# Reshaping an antibody interface against a histidine kinase

The starting design is an antibody Fv that sits against helices and a connecting loop of a histidine kinase from Gammaproteobacteria. All structures and outcomes here come from computed predictions of the interface, not from measurements.

Target sequence, possibly a single domain: MSTHLEIDLMIAQLEELLPTWAAFYPEPQFIRMLAEALDYIAASAEPEARLYCVMRTGHLHVCSGEIPWAERHGGR

Starting design: VH: EVQLLESGGGLVQPGGSLRLSCAASGFTDKYYEMSWVRQAPGKGLEWVSSIFDQFNIIYYADSVKGRFTISRDNSKNTLYLQMNSLRAEDTAVYYCARQRQSKGFLSFGKEVWGQGTTVTVSS VL: QAVLTQPASLSASPGASASLTCTLRSGINVGDYNIYWYQQKPGSPPQYLLRYKSESLKQQGSGVPSRFSGSKDASANAGILLISGLQSEDEADYYCMINHDDGEVFGGGTKLTVL

Predicted starting complex, target first:
Amino acid sequence: MSTHLEIDLMIAQLEELLPTWAAFYPEPQFIRMLAEALDYIAASAEPEARLYCVMRTGHLHVCSGEIPWAERHGGR
Amino acid sequence: EVQLLESGGGLVQPGGSLRLSCAASGFTDKYYEMSWVRQAPGKGLEWVSSIFDQFNIIYYADSVKGRFTISRDNSKNTLYLQMNSLRAEDTAVYYCARQRQSKGFLSFGKEVWGQGTTVTVSS
Amino acid sequence: QAVLTQPASLSASPGASASLTCTLRSGINVGDYNIYWYQQKPGSPPQYLLRYKSESLKQQGSGVPSRFSGSKDASANAGILLISGLQSEDEADYYCMINHDDGEVFGGGTKLTVL
């Protein structure tokens, strides 16, 4: 399970990769890859870090069109 | 020197299972796609599966979905392909391939290939 | 209809040029894709040549001579690999590939013979 620090590291890695993915994968695949990465990060979060994960990834979910993890689980 | 080395090929009966390994050495980058690509005797290239291990993003060709499982062990720098419910049409040379990062740029082509390992599914 | 179609064979003389086509099926547009090209000689694994999406988004593989180049023919819905100044060592199978439907699709390959 991922702590706040481990979540920050995964988000930084994802943000480094996103321009690469956007340039070289077809848009539908890019959107699904982003959604899968965000689901992976959210699923890894320990319970105490879940709200932090939602807060840190909210802007990325706008790009993917995916419903944020917190909305799927009652807004926590 | 960067290198990929496949192993685990062999002769197996239809319905059988086989696990392929791809040992990677000489790479210094960490964020890359690895793939299995196969080639049946006298035929063209067919993509099988790819993994971005960083976020466990995995794709399969429809022809192998549900039968094959791709995975990595980063501690051993090794890519795996677990092949179950093998069929005669799975007979091929199986190549491991990956992108290579050079001078901070991620290559988007499969720049590094292994020599392949042969899988024969005899009926 | 196959996602990618390549002619099965092509012949050209040393010193001439060869233009290898990779045609996308109807319903998908070549303009949306990076077209990847691979060369394969008998008994060897494939070798990456180049990718082409546009003049601003193209990349030559490491050590690949500049006489290999990519382009597109939008009216034919096709990617093109141009090999100029053909040499006998260019005799090989050539495959195109695209990312499609959350995977990768190779063309059937073109066998280039240099006479």
């Amino acid at each position: 399970m991922s702590t706040h620090l481990e979540i920050d590291l995964m988000i930084a890695q994802l943000e480094e990769l996103l321009p690469t993915w956007a340039a070289f994968y077809p848009e539908p695949q890019f959107i699904r890859m982003l959604a899968e990465a965000l689901d992976y990060i959210a699923a890894s979060a320990e319970p105490e870090a879940r709200l932090y994960c939602v807060m840190r990834t909210g802007h990325l979910h706008v790009c993917s069109g995916e419903i944020p993890w917190a909305e799927r689980h009652g807004g926590r | 020197e960067v290198q990929l080395l496949e192993s685990g090929g062999g002769l197996v009966q239809p319905g059988g299972s086989l696990r392929l390994s791809c040992a990677a050495s000489g790479f210094t980058d960490k964020y890359y796609e690895m793939s299995w690509v196969r080639q049946a005797p006298g035929k063209g290239l067919e993509w099988v599966s790819s993994i971005f291990d960083q976020f466990n993003i995995i794709y399969y060709a429809d022809s192998v979905k549900g039968r094959f499982t791709i995975s990595r062990d980063n501690s051993k720098n090794t890519l795996y392909l677990q092949m179950n419910s093998l069929r005669a049409e799975d007979t091929a040379v199986y190549y491991c391939a990956r992108q290579r990062q050079s001078k901070g740029f991620l290559s988007f082509g499969k720049e590094v290939w292994g020599q392949g390992t042969t899988v024969t599914v005899s009926s | 209809q196959a996602v990618l179609t390549q002619p099965a064979s092509l012949s050209a003389s040393p010193g001439a040029s060869a233009s290898l086509t990779c045609t996308l099926r109807s319903g998908i547009n070549v303009g949306d894709y990076n077209i990847y090209w691979y060369q394969q000689k008998p008994g060897s694994p494939p070798q990456y040549l180049l990718r082409y999406k546009s003049e601003s988004l193209k990349q030559q593989g490491s050590g690949v001579p500049s006489r290999f180049s990519g382009s597109k023919d939008a009216s034919a819905n096709a990617g093109i690999l141009l090999i100029s100044g053909l040499q006998s060592e260019d005799e090989a199978d050539y495959y195109c590939m695209i990312n499609h439907d959350d995977g990768e699709v190779f063309g059937g390959g073109t066998k280039l013979t240099v006479l």

Numbering is sequential along each chain. Heavy-chain F55 rests in a largely hydrophobic patch formed by target M10, Q13, L14, W21, A37, Y40 and I41. Heavy-chain F108 lies against target T20 and F24, while the light chain meets target Y25, P26 and R32. Each variant is built on and compared with the best design so far, called the template.

## Variant 1

Heavy-chain Q54 hydrogen-bonds to target Q13, heavy-chain F55 occupies the hydrophobic patch, and heavy-chain F108 meets target T20 and F24. What happens when Q54L, F55I and F108M make all three aliphatic?

Result: The variant scores below the template. The hydrogen bond disappears and isoleucine keeps only target L14, A37 and Y40, losses that probably outweigh methionine's added contact with target Y25.

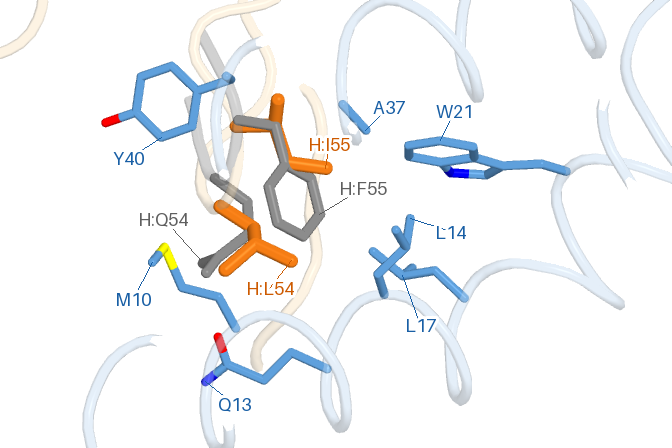
Heavy-chain F55I and Q54L near target Q13, L14 and Y40, with old side chains gray, new ones orange and target residues blue. Throughout, dashed lines are the polar contacts of just the one model drawn; only those that persist from model to model count as bonds in the text.

## Variant 2

Heavy-chain F55Y and F108W enlarge the aromatic side chains on the hydrophobic patch and on target T20 and F24. How does the interface respond?

Result: The pair is predicted to impair binding severely. The antibody cannot be placed reliably, so crowding is only a possible explanation.

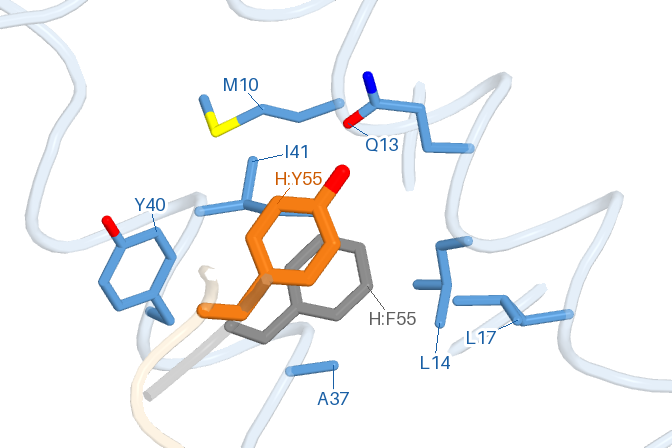
Heavy-chain F55Y, laid onto the earlier design's pose, near target L14, A37, Y40 and I41.

## Variant 3

Heavy-chain E33 grazes target Y25, and light-chain N99 rests against target Y25 and P26. What do the hydrophobic replacements heavy-chain E33W and light-chain N99I do at this loop?

Result: This variant scores far below the template. No dependable arrangement emerges to show which replacement is responsible.

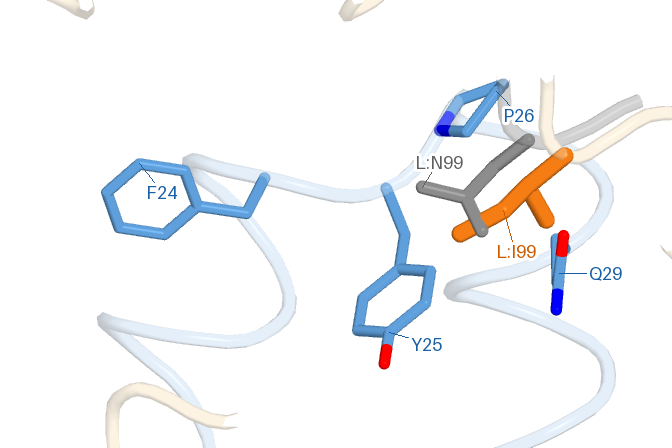
Light-chain N99I beside target F24, Y25, P26 and Q29.

## Variant 4

Heavy-chain F108E puts a charge where a ring meets target T20 and F24. Light-chain E55D shortens a side chain with no lasting target contact. Which way does the prediction move?

Result: The pair is predicted to improve binding and becomes the template. Glutamate only brushes target F24, and heavy-chain F55 loses target M10, but the backbone of heavy-chain G104 gains a hydrogen bond to target T20. Removing the ring may let CDR-H3, the third heavy-chain binding loop, settle differently, though neither replacement is tested alone.

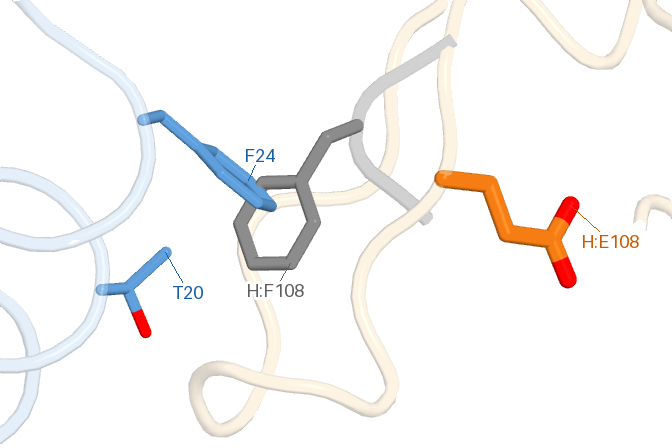
Heavy-chain F108E beside target T20 and F24.

## Variant 5

Heavy-chain F55 now also reaches target L17 in its patch, while heavy-chain S102 has no consistent partner. What if both become valine, through F55V and S102V?

Result: The replacements are predicted to destabilize the complex greatly. The binding geometry is uncertain, but valine is plausibly too short to span the patch.

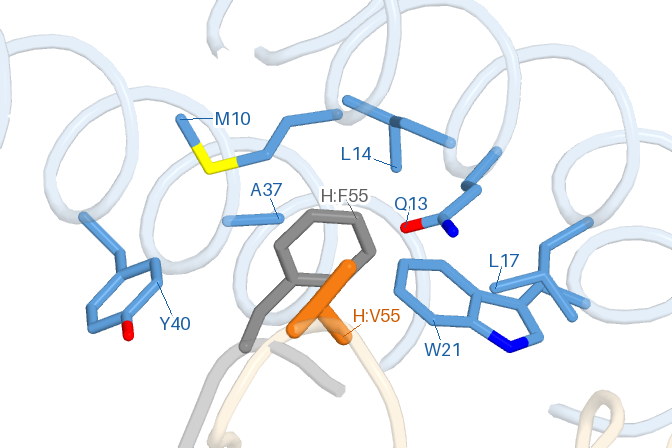
Heavy-chain F55V near target L14, L17, W21 and Y40.

## Variant 6

Heavy-chain Y59 touches target M33, and heavy-chain G104 makes its backbone hydrogen bond to target T20. How do the larger side chains of Y59W and G104Y fare?

Result: They are predicted to weaken binding. Tryptophan adds target Y25 and Q29, but position 104 loses its hold. Glycine may permit a loop shape that tyrosine disfavors.

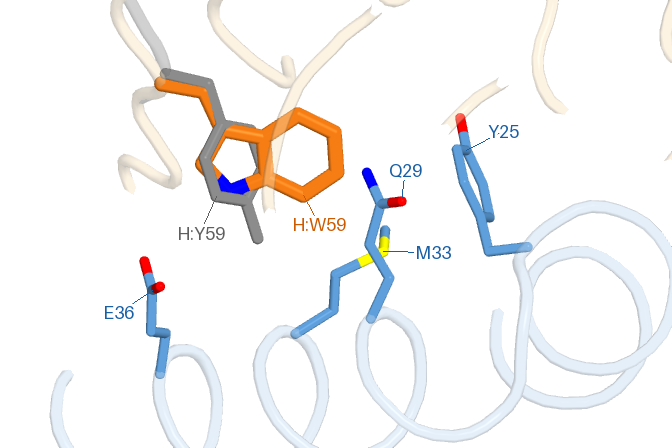
Heavy-chain Y59W near target Y25, Q29, M33 and E36.

## Variant 7

Heavy-chain Y31 lies along target Q13, E16 and L17, hydrogen-bonding to E16. Light-chain Y36 skims target F24. What follows from heavy-chain Y31M with light-chain Y36T?

Result: The variant scores about level with the template, which stays. Methionine keeps target Q13 and L17 but not E16. The heavy-chain K30 salt bridge to target E16 and the light-chain N34 hydrogen bond to target A23 also go, suggesting that these polar links contribute little.

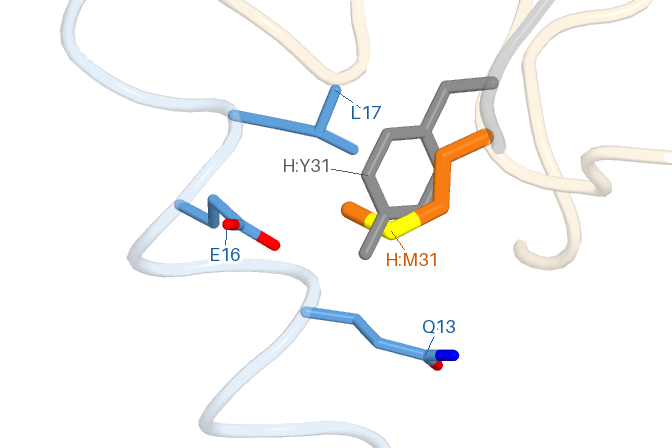
Heavy-chain Y31M beside target Q13, E16 and L17.

## Variant 8

Heavy-chain S107 rests on target F24, which heavy-chain E108 brushes, and light-chain G103 grazes target Q29. What comes of heavy-chain S107Q and E108Y with light-chain G103S?

Result: The combination scores below the template. Glutamine hydrogen-bonds to the backbone of target A23 and F24, tyrosine gains nothing, and serine loses touch. The contacts do not readily explain the decline.

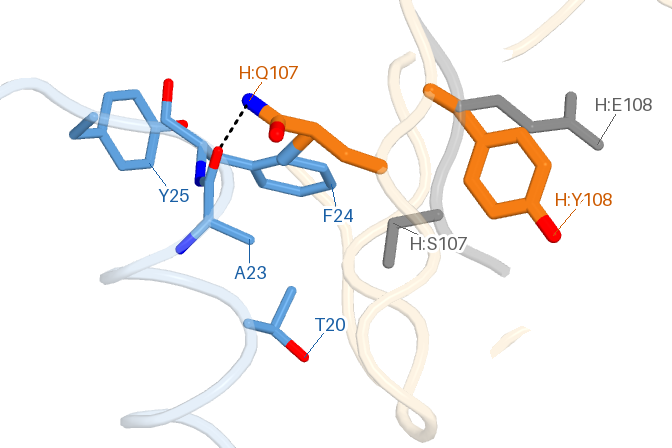
Heavy-chain S107Q and E108Y near target T20, A23 and F24.

## Variant 9

Heavy-chain F55Y adds a hydroxyl in the hydrophobic patch, this time alongside heavy-chain S102N at a position without a regular partner. What does this pairing do?

Result: It is predicted to weaken binding sharply. Tyrosine hydrogen-bonds to the backbone of target M10 and L14 but loses target Q13 and L17. The links from heavy-chain K30 to target E16 and heavy-chain G104 to target T20 vanish too. Accommodating the hydroxyl may shift the antibody, although the asparagine, now grazing target T20, could contribute.

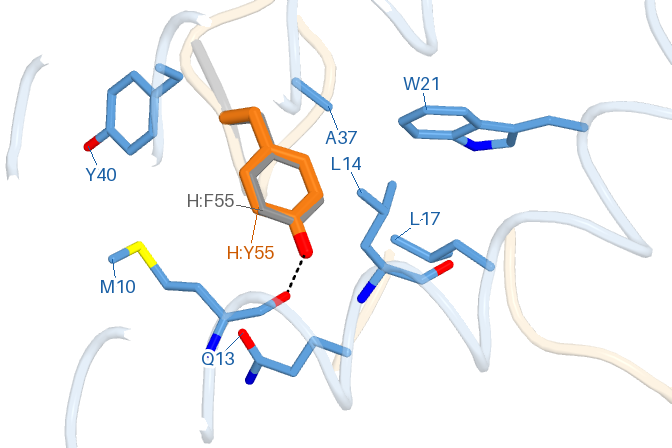
Heavy-chain F55Y near target M10, L14, W21 and Y40.

## Variant 10

Heavy-chain Q99 lightly contacts target F24 and Y25, and heavy-chain S107 sits against target F24. What if Q99A shortens one while S107Q lengthens the other?

Result: The variant scores far below the template. Alanine loses contact, glutamine merely keeps target F24, and the bond from heavy-chain G104 to target T20 breaks. A change in CDR-H3 shape is a plausible cause.

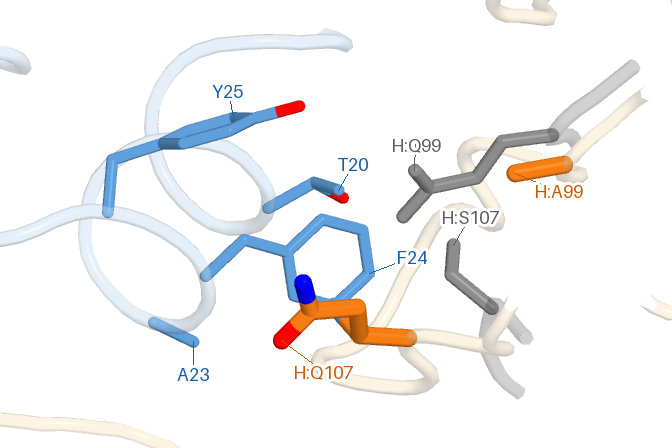
Heavy-chain S107Q and Q99A near target T20, F24 and Y25.

## Variant 11

Heavy-chain N56 leans on target Y40, while heavy-chain Q101 hydrogen-bonds to target W21 and Y25. How do N56L and Q101R suit these aromatic neighbors?

Result: Together they are predicted to impair binding greatly, leaving no trustworthy placement. Arginine, longer and charged, may be unable to reproduce the amide's hydrogen bonds.

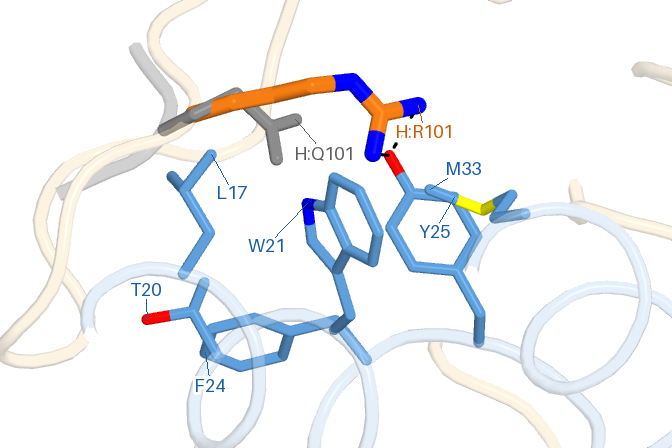
Heavy-chain Q101R near target T20, W21, F24 and Y25.

## Variant 12

Heavy-chain F52 covers target Y25 and M33, and heavy-chain Q99 and S107 border target F24. What is the effect of F52P, Q99F and S107K?

Result: The set is predicted to destabilize the complex severely. None of the new residues holds a contact, and heavy-chain Q54 and Q101 lose their hydrogen bonds to the target. Proline may distort CDR-H2, but its share cannot be separated.

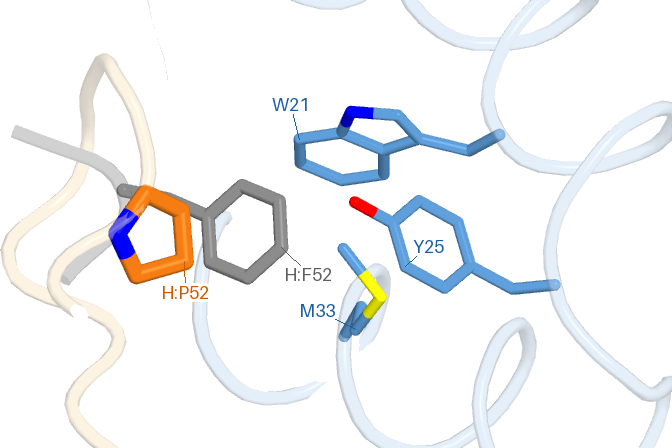
Heavy-chain F52P near target W21, Y25 and M33.

## Variant 13

Heavy-chain R100 and light-chain Y36 only skim target F24, and light-chain N34 hydrogen-bonds to the backbone of target A23. Where do heavy-chain R100Y and light-chain N34P and Y36K lead?

Result: The variant is predicted to strengthen binding and becomes the template. Proline lies against target F24, Y25 and P26, while tyrosine remains peripheral and lysine makes no lasting contact. Heavy-chain Q101 and light-chain Q59 gain target F24, and light-chain N99 gains target P26. A closer fit here may outweigh the lost contacts of heavy-chain Q54 and S107, though no single replacement can take credit.

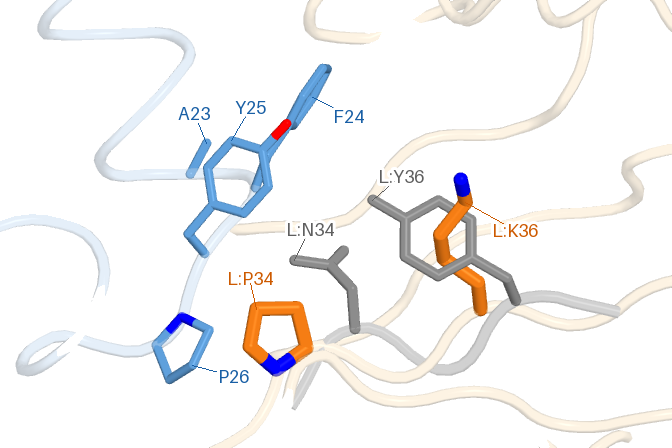
Light-chain N34P and Y36K beside target A23, F24, Y25 and P26.

## Variant 14

Heavy-chain E33 hydrogen-bonds to target Y25, light-chain R51 contacts target F24, and light-chain D102 forms a salt bridge with target R32. What happens when E33L, R51L and D102Q remove these charges?

Result: The replacements are predicted to impair binding. Contact with target F24 and R32 survives, but the hydrogen bond and salt bridge do not, which probably contributes. Heavy-chain F52 also changes partners, and heavy-chain Q101 loses its backbone bond to target T20.

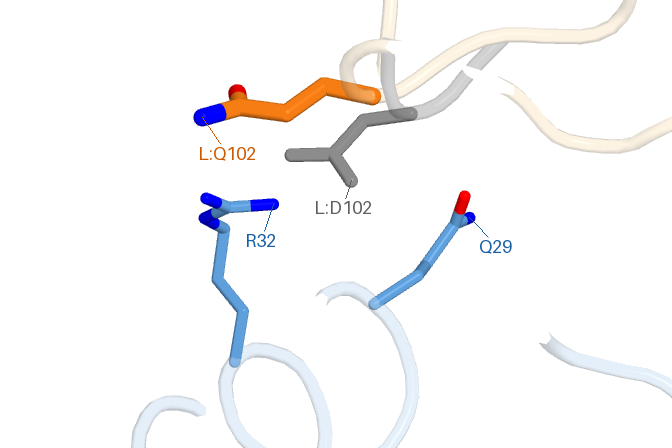
Light-chain D102Q beside target Q29 and R32.

## Variant 15

Heavy-chain Q54 now grazes target Q13 and L17, heavy-chain N56 meets target Y40, and heavy-chain Q101 hydrogen-bonds to target T20, W21 and Y25. How do Q54T, N56Y and Q101W compare?

Result: This variant scores below the template. Threonine and tyrosine preserve the earlier contacts. Tryptophan touches target T20 and F24 without any of glutamine's hydrogen bonds, the likeliest cost.

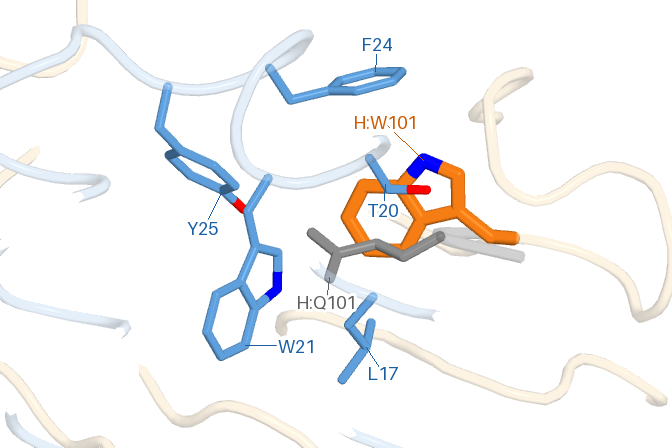
Heavy-chain Q101W near target T20, W21, F24 and Y25.

## Variant 16

Heavy-chain Q99 now rests on target F24, and light-chain P34 spans target F24 to P26. What does heavy-chain Q99I do together with the reversal light-chain P34N?

Result: Predicted binding is essentially unchanged, and the template stays. Isoleucine loses contact, but asparagine hydrogen-bonds to the backbone of target A23 and F24, and heavy-chain I57 and Y59 gain target M33. These gains may compensate, so proline does not appear essential.

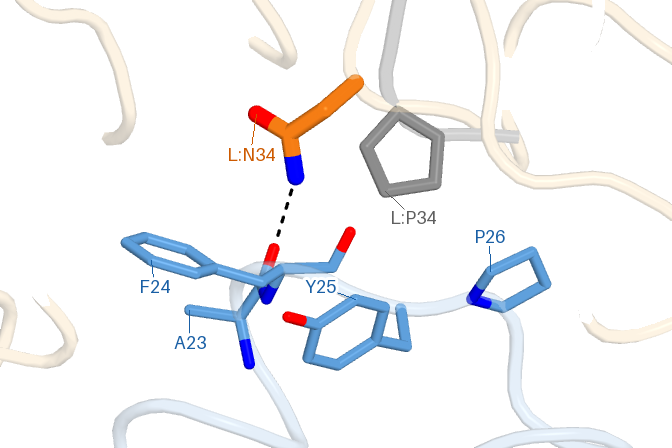
Light-chain P34N beside target A23, F24, Y25 and P26.

## Variant 17

Heavy-chain Q99A and light-chain P34N alter the same neighbors of target F24, while heavy-chain E111D shortens a residue without a steady partner. What should we expect?

Result: The combination is predicted to weaken binding. Alanine holds no contact, asparagine bonds only to target A23, and hydrogen bonds from heavy-chain Y59 to target E36 and heavy-chain Q101 to target T20 disappear. Both variants containing Q99A lose a backbone bond to target T20, hinting that alanine supports CDR-H3 poorly.

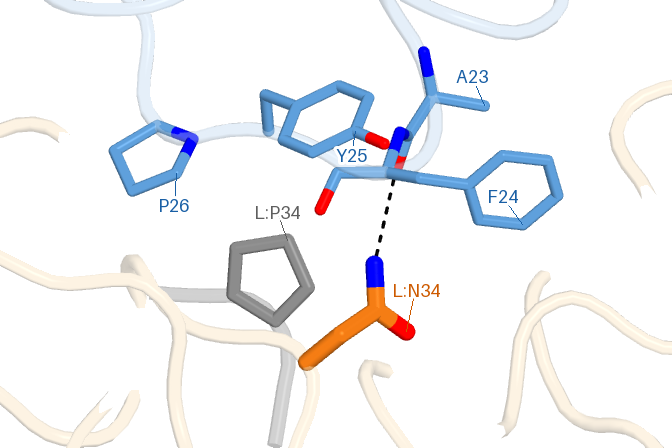
Light-chain P34N near target A23 through P26.

## The final design

The best design is variant 13, which carries heavy-chain R100Y and F108E with light-chain N34P, Y36K and E55D. It scores far above the starting design, and its interface is predicted with confidence.

Final sequence: VH: EVQLLESGGGLVQPGGSLRLSCAASGFTDKYYEMSWVRQAPGKGLEWVSSIFDQFNIIYYADSVKGRFTISRDNSKNTLYLQMNSLRAEDTAVYYCARQYQSKGFLSEGKEVWGQGTTVTVSS VL: QAVLTQPASLSASPGASASLTCTLRSGINVGDYPIKWYQQKPGSPPQYLLRYKSDSLKQQGSGVPSRFSGSKDASANAGILLISGLQSEDEADYYCMINHDDGEVFGGGTKLTVL

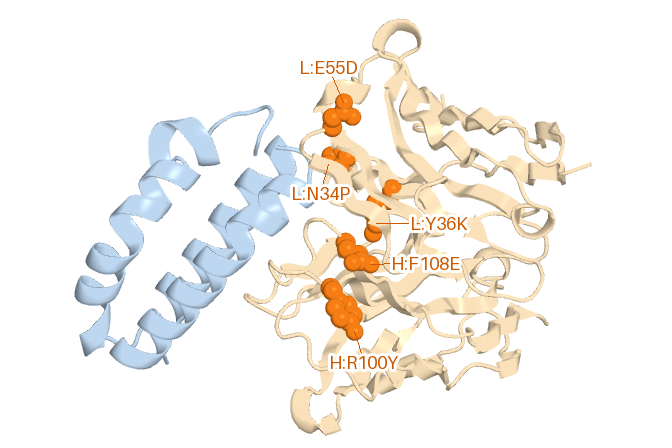
The final complex, with the target pale blue, the binder pale orange and side chains that differ from the start as orange spheres.

## What does this target want from a binder?

Because replacements come in groups, preferences at single positions are inferences. The predictions favor phenylalanine at heavy-chain 55, where a flat, nonpolar ring spans target L14, W21, A37, Y40 and I41. They also favor glutamine at heavy-chain 101, whose amide hydrogen-bonds to target W21 and Y25, and a CDR-H3 backbone that reaches target T20.

Around target F24, Y25 and P26, they favor a close fit shared between both chains, with proline or asparagine workable at light-chain 34. Acidic side chains at heavy-chain 33 and light-chain 102 suit target Y25 and R32, respectively. Heavy-chain 31 appears more forgiving.

The predictions disfavor shrinking heavy-chain F55 or adding a hydroxyl to it, enlarging heavy-chain Q101 or G104, and cutting heavy-chain Q99 back to alanine. At heavy-chain 108, they favor glutamate over large hydrophobic side chains, even though it makes little contact with the target.